Target, ribosome-binding factor A from Syntrophobacterales: MGGQRTERVADLIQKEVAYIIQRKVRDPRLVGITITAVRMSRDLKRATVFYCDTLGRHERSDIDAAFAKARTFIRRELAERVYLRYLPDLSFVYDDSFDYGEKIDLLLRKIHGNG

Starting design, a 65-residue minibinder: NPPPDPMPEWVKNLLKRLIRELREKVEALGPDPERDFNLAMAERDFDQGYYKKSIAYADALVDLL

The site is a helical stretch near the target's C-terminus, running from Ser97 to His112. Its hydrophobic face, made up of Tyr100, Ile104, Leu107, Leu108 and Ile111, meets the binder's first and third helices, while the binder's N-terminal loop lies against target Ser97. At the edges, binder Lys52 and Asp59 form salt bridges with target Asp96 and Lys103, and binder Glu21 and Lys25 hydrogen-bond to target His112 and the Ile111 backbone, respectively.

All structures and binding effects described here are computed, not measured. Each variant carries substitutions in the binder and is compared with its parent, the best design up to that point.

## Variant 1

In silico, the affinity of the P6G, L18N, E21F, L22F variant falls far below the parent's. No reliable pose emerges, so its contacts are unknown. In the parent, binder Leu18 sits among target Ile104, Leu107 and Leu108, where a polar asparagine would probably fit poorly. Phenylalanine at 21 also cannot reproduce the hydrogen bond to target His112.

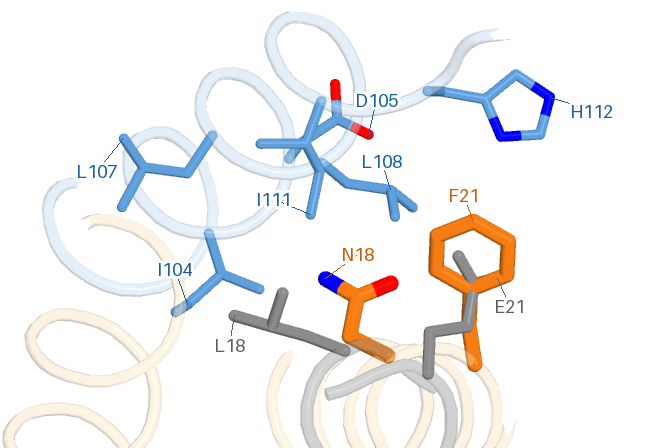
L18N and E21F near target Ile104, Leu107, Leu108 and His112, with old side chains in gray, new ones in orange and target residues in blue. In every panel, a dashed line is a polar contact in that particular model; a bond that most other predictions lack is treated as absent in the text.

## Variant 2

Should P8Q and L18M be made, predicted recognition of the target stays about the same. Binder Gln8 keeps proline's contact with target Ser97 and adds a backbone hydrogen bond to it. Met18 retains leucine's hydrophobic partners and also reaches target Ile111, while binder Arg17 leaves target Leu108. The added contacts bring no net gain, and the parent is retained.

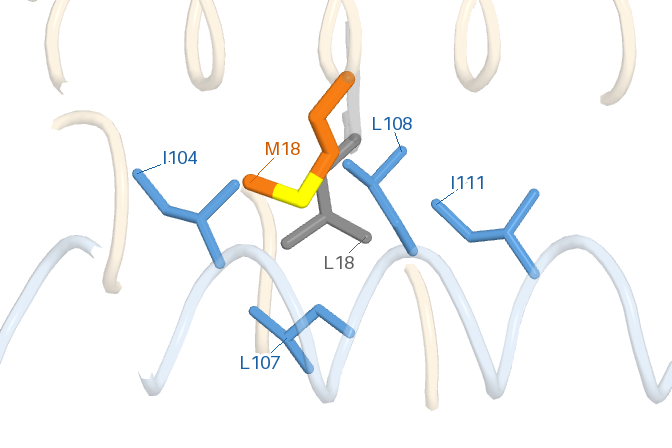
L18M beside target Ile104, Leu107, Leu108 and Ile111.

## Variant 3

Once W10Q and V11S are made, the binder is predicted to hold the target more loosely. Binder Trp10 covers target Phe98 and Gly101 in the parent, and Val11 meets Ser97 and Gly101. Gln10 finds no stable partner, and Ser11 only grazes the surface. The pose shifts, and binder Lys52 loses its salt bridge. Glycine leaves the target helix exposed here, which probably suits a nonpolar cover.

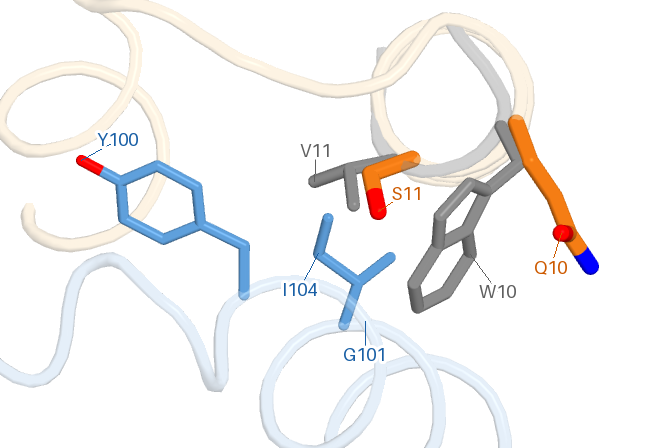
V11S and W10Q near target Tyr100, Gly101 and Ile104, with the old binder laid onto the new pose.

## Variant 4

Applied to the parent, L14V, L15K, L18P and I55K strongly disfavor predicted binding, and no dependable pose is found. All the replaced residues touch target Ile104 in the parent. The lysines would bring charge into this hydrophobic cluster, and proline would probably disrupt the binder's first helix.

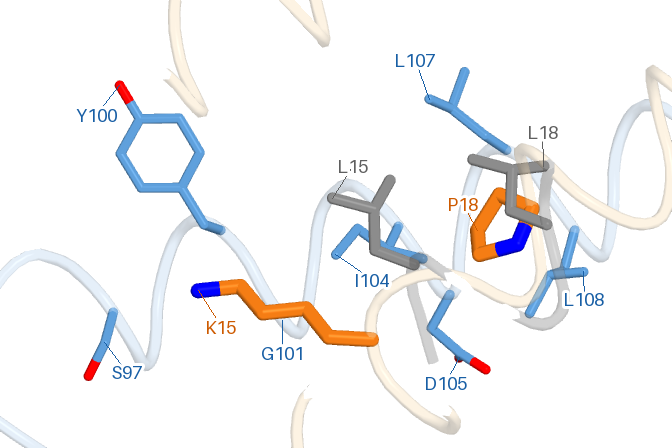
L18P and L15K near target Tyr100, Ile104, Leu107 and Leu108, with the variant laid onto the parent's pose.

## Variant 5

Predicted binding strength for the V11I, E21K, K25E, I55M variant is far lower than for the parent, with the binder's placement left uncertain. The charge reversals affect the residues that hydrogen-bond to target His112 and the Ile111 backbone, and glutamate at 25 cannot donate a bond as lysine does. The milder substitutions flanking target Tyr100 and Gly101 may also contribute.

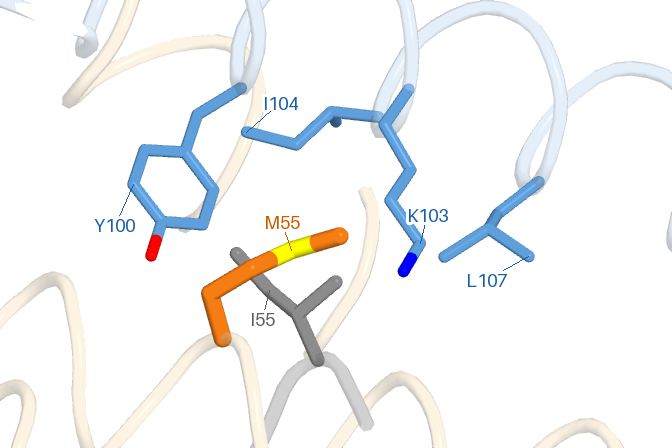
I55M beside target Tyr100, Lys103, Ile104 and Leu107.

## Variant 6

Together, M7T, P8L, K25Y and D59M appear to hurt predicted binding severely, and the complex cannot be modelled with confidence. Methionine at 59 cannot form the salt bridge to target Lys103. Threonine offers less reach than binder Met7, which spans target Ser97 and Tyr100, and tyrosine displaces the lysine bonded to the target backbone. Any of these could be responsible.

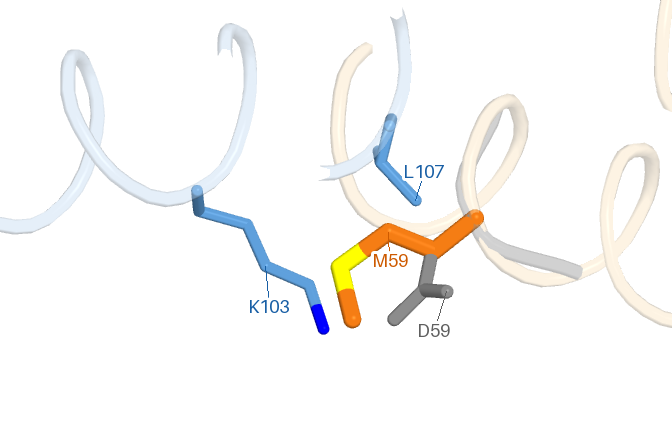
D59M near target Lys103 and Leu107, with the variant laid onto the parent's pose.

## Variant 7

In silico, the affinity of the P6F, P8Q variant rises far above the parent's. Binder Pro6 has no stable target contact, whereas Phe6 settles against Ala37, Arg39 and Phe50 on the target's strands and against nearby Asp95. Binder Gln8 hydrogen-bonds to target Asp95 and, through a backbone bond, to Ser97. Binder Val11 also gains target Tyr100.

The phenyl ring extends the interface onto a new patch, where an aromatic neighbor and the aliphatic part of an arginine offer suitable packing. P8Q brings no net gain alongside L18M in variant 2, where the Asp95 bond is absent, so Phe6 may help position the glutamine. Neither substitution is tested alone. Both are carried forward in the new parent.

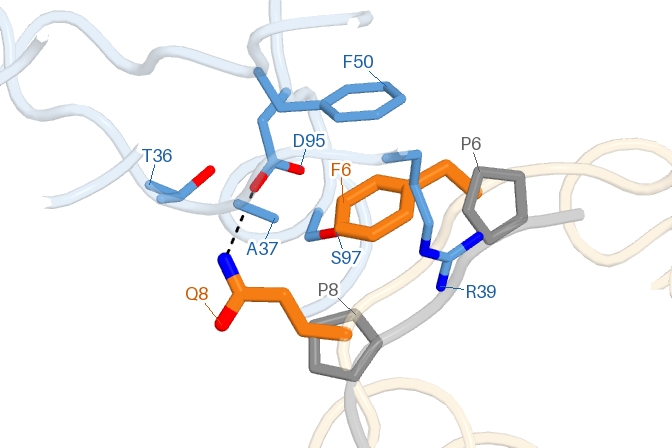
P6F and P8Q near target Ala37, Arg39, Phe50, Asp95 and Ser97.

## Variant 8

Should L14F, E21K, D59W and V62M be made, predicted recognition deteriorates sharply. Binder Phe14 adds target Leu108 to its Ile104 contact, and Met62 keeps valine's partners. However, Trp59 lies against target Lys103 without a salt bridge, Lys21 touches target His112 without a hydrogen bond, and binder Lys25 loses its bond to the target backbone. Extra bulk seems a poor replacement for these polar links.

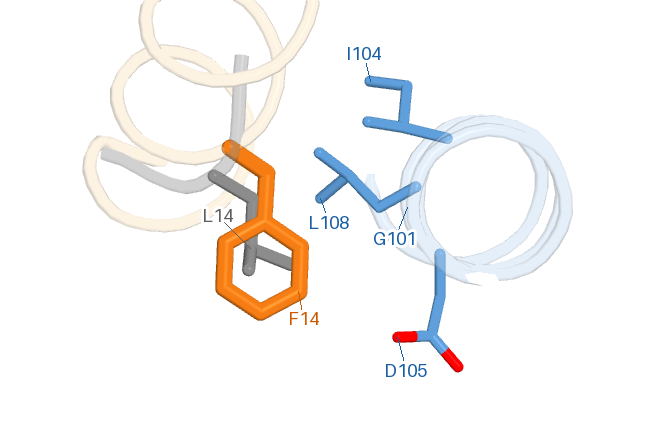
L14F beside target Gly101, Ile104, Asp105 and Leu108.

## Variant 9

Once Q8S and W10F are made, the binder is expected to grip less tightly than the parent. Binder Ser8 keeps the backbone bond to target Ser97 but loses the bond to Asp95, probably because it is too short. Phe10 does not maintain tryptophan's contacts with target Phe98 and Gly101, and binder Leu14 loses target Ile104. The cost cannot be divided between the substitutions.

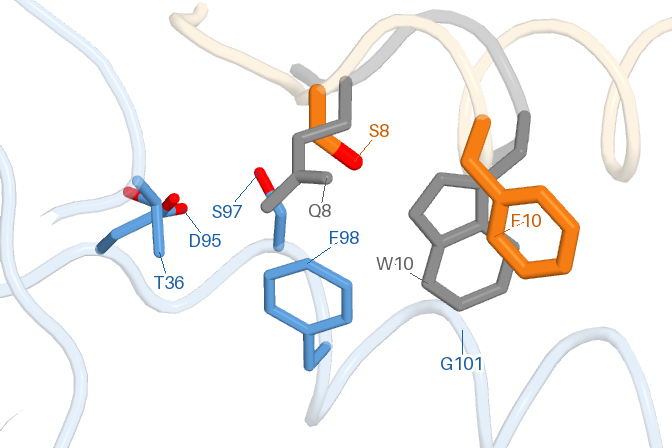
Q8S and W10F near target Asp95, Ser97, Phe98 and Gly101.

## Variant 10

Applied to the parent, F6Y and Q8R disfavor binding in the model. Binder Tyr6 keeps all of phenylalanine's partners, so the contacts reveal no penalty for its hydroxyl. Arg8 stays against target Ser97 but does not bond to Asp95, despite their complementary charges. Glutamine's geometry may matter more here than charge.

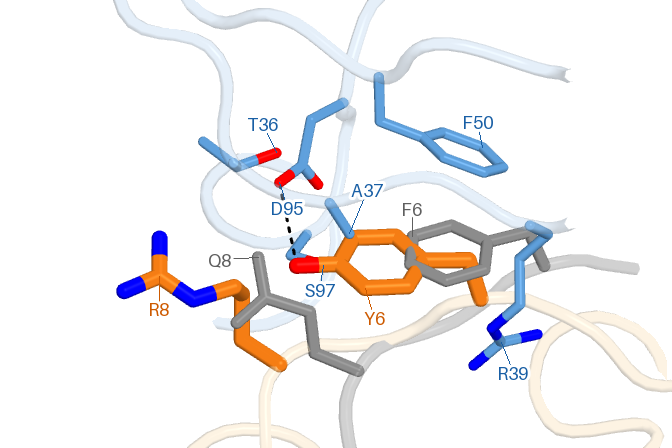
F6Y and Q8R near target Ala37, Arg39, Phe50, Asp95 and Ser97.

## Variant 11

Computed binding strength for the F6Y, M7F, Q8P, L29A variant is lower than for the parent. Binder Tyr6 stays on the strand patch but loses target Asp95, and Pro8 forms neither of glutamine's hydrogen bonds. Phe7 keeps target Tyr100 while losing Ser97, and binder position 29 has no stable contact either way. Weaker anchoring of the loop is the likely cause.

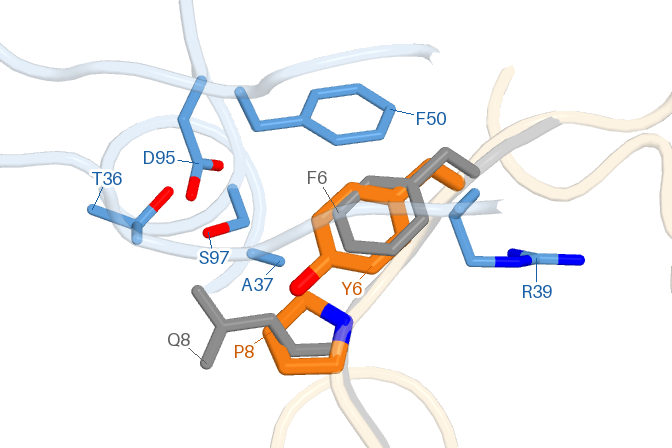
F6Y and Q8P near target Arg39, Phe50, Asp95 and Ser97.

## Variant 12

The combination of V11L, L15W, E21T and K52A seems to do substantial harm to predicted binding. Binder Ala52 gives up the salt bridge to target Asp96 and only brushes Tyr100, while Thr21 trades the bond to target His112 for contact with Ile111. Leu11 loses target Gly101, and the larger Trp15 gains nothing beyond Ile104. Binder Met7 also loses its contacts and Lys25 its hydrogen bond, suggesting a poorer fit at both ends of the target helix.

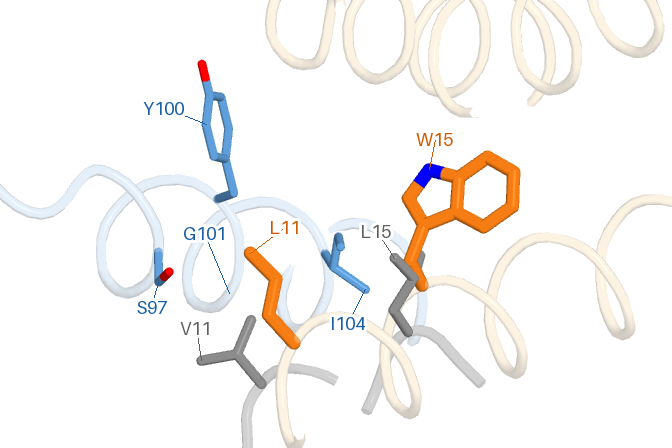
V11L and L15W near target Ser97, Tyr100, Gly101 and Ile104.

## Variant 13

In silico, the affinity of the F6I, Q8T, L14S, L15I variant declines steeply. Binder Ile6 still occupies the strand patch, but neither it nor Thr8 engages target Asp95. Ser14 and Ile15 both remain in touch with target Ile104, although serine offers much less hydrophobic surface than leucine. Thinner packing there may compound the losses in the loop.

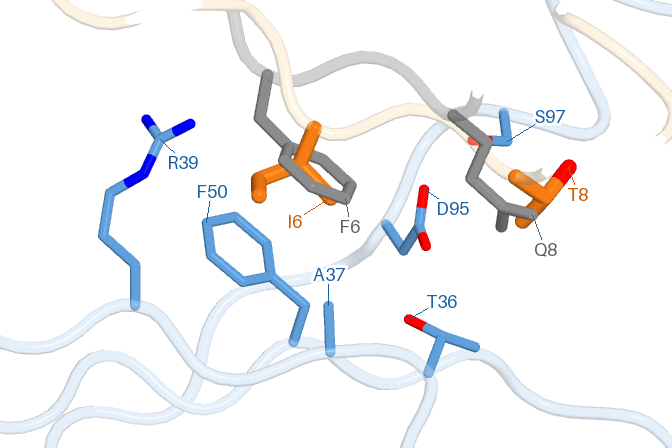
F6I and Q8T near target Ala37, Arg39, Phe50, Asp95 and Ser97.

## Variant 14

Should Q8I, L14I, D59N and L65M be made, modelled recognition weakens. Binder Ile8 gains target Phe98 but cannot hydrogen-bond to Asp95 through its side chain, and Asn59 reduces the salt bridge with target Lys103 to a neutral hydrogen bond. Ile14 adds target Gly101, while Met65 loses a marginal contact with target Ile111. The new packing apparently does not repay the polar losses.

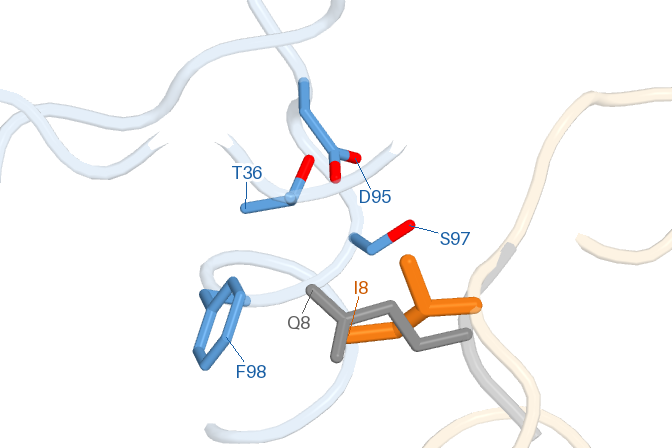
Q8I beside target Thr36, Asp95, Ser97 and Phe98.

## Variant 15

Once Q8S, W10T, K25R and D59Q are made, the predicted grip is looser than the parent's. Binder Ser8 again misses target Asp95, and Thr10 leaves target Phe98 and Gly101. Arg25 preserves the bond to the target's Ile111 backbone but not the packing. Gln59 retains target Leu107 and loses Lys103, consistent with a preference for negative charge at this position.

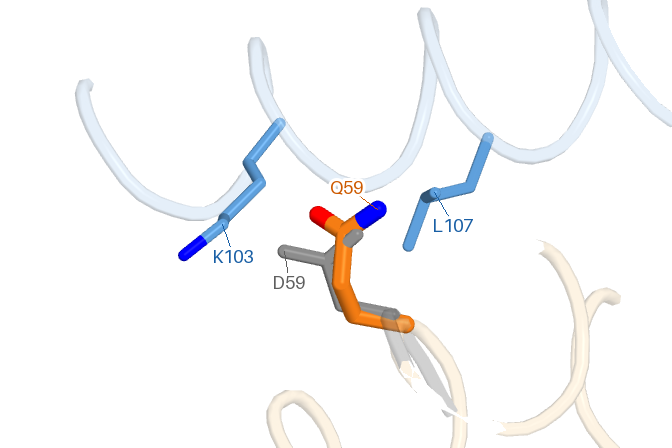
D59Q beside target Lys103 and Leu107.

## Variant 16

Applied to the parent, F6S, R17D, I55L and D59S heavily disfavor computed binding. Binder Ser6 keeps only target Phe50 from the patch that phenylalanine covers. Ser59 loses the salt bridge and scarcely reaches target Lys103 or Leu107, and Asp17 largely withdraws from target Leu108. Leu55 preserves isoleucine's contacts, so the shortened side chains are the likelier cause.

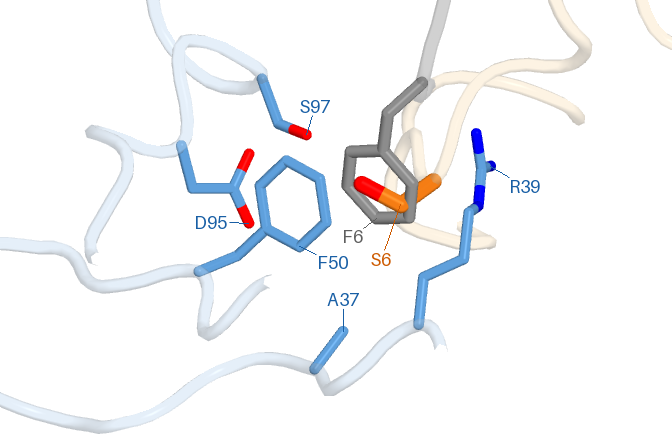
F6S near target Ala37, Arg39, Phe50 and Asp95.

## Variant 17

Predicted binding strength for the F6M, V11A, L14M, D59K variant is below the parent's. Binder Met6 holds target Phe50 and Asp95 but loses Ala37 and Arg39, suggesting that a flexible chain covers the patch less well than a ring. Ala11 makes only glancing contact, and Lys59 replaces the salt bridge with a like charge near target Lys103. Met14 gains target Gly101 and Asp105, which does not appear to compensate.

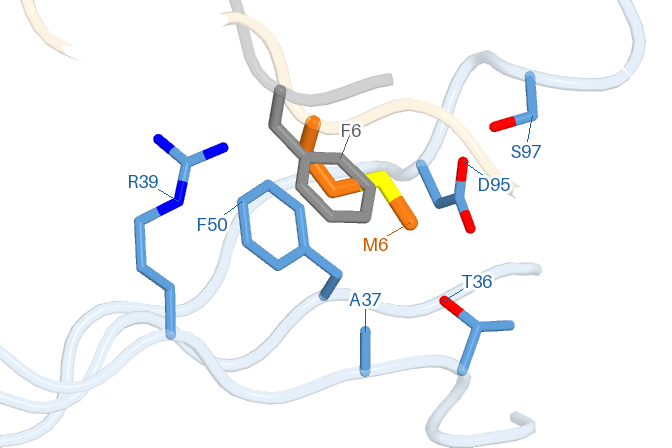
F6M near target Ala37, Arg39, Phe50 and Asp95.

## Variant 18

Taken together, W10F, L18M, Q48N and D63A seem to help predicted binding. Binder Phe10 keeps target Phe98 but releases Gly101, and Met18 again extends to target Ile111 while binder Arg17 leaves Leu108. Binder Gln8 gains contact with target Phe98 and a hydrogen bond to the Thr36 backbone. Binder positions 48 and 63 have no stable target contact before or after.

The smaller ring at 10 may let Gln8 settle more closely, which would fit the different result with Ser8 in variant 9. No substitution is isolated, however, and L18M also appears in the neutral variant 2. All four are carried forward.

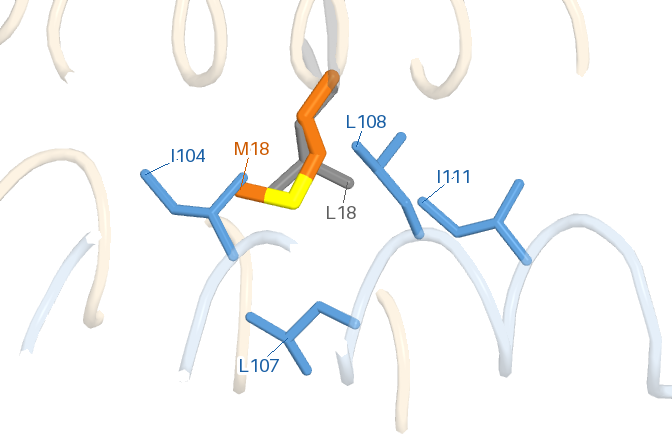
L18M among target Ile104, Leu107, Leu108 and Ile111.

## Final design

Variant 18 is the best design overall. It combines P6F, P8Q, W10F, L18M, Q48N and D63A, has a confidently modelled interface and is predicted to bind far better than the starting design.

Final sequence: NPPPDFMQEFVKNLLKRMIRELREKVEALGPDPERDFNLAMAERDFDNGYYKKSIAYADALVALL

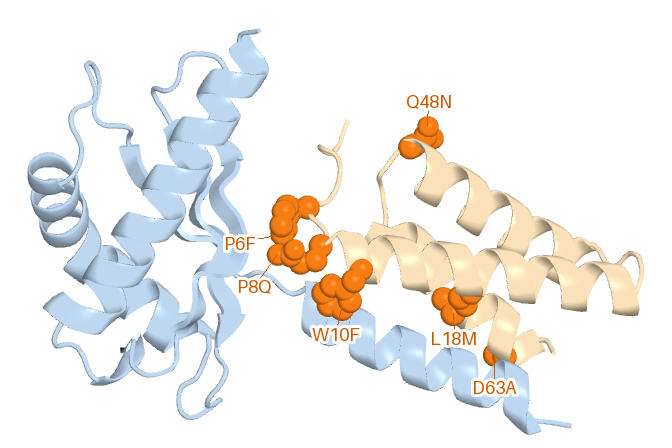
The whole final complex, with the target in pale blue, the binder in pale orange and side chains that differ from the start as orange spheres.

## What the target favors

The predictions favor a binder that covers the target's C-terminal helical stretch and also reaches the adjacent strands. In the binder's loop, they favor phenylalanine at 6 against target Ala37, Arg39 and Phe50, methionine at 7 against Tyr100, and glutamine at 8 bonded to Asp95, Ser97 and the Thr36 backbone.

Along the helix, the favored designs place an aromatic ring at binder position 10 near target Phe98 and a compact valine at 11 over Gly101. Aliphatic side chains at binder positions 14, 18, 22, 55 and 62, with leucine or methionine at 18, cover target Ile104, Leu107, Leu108 and Ile111. At the rim, binder Lys52 and Asp59 pair with target Asp96 and Lys103, while binder Glu21 and Lys25 bond to target His112 and the Ile111 backbone.

The predictions argue against polar residues or proline in the hydrophobic cluster, small side chains at binder positions 6, 10 and 11, and trading the polar links for bulk or reversed charge. Because every variant combines substitutions, these position-level preferences remain inferences.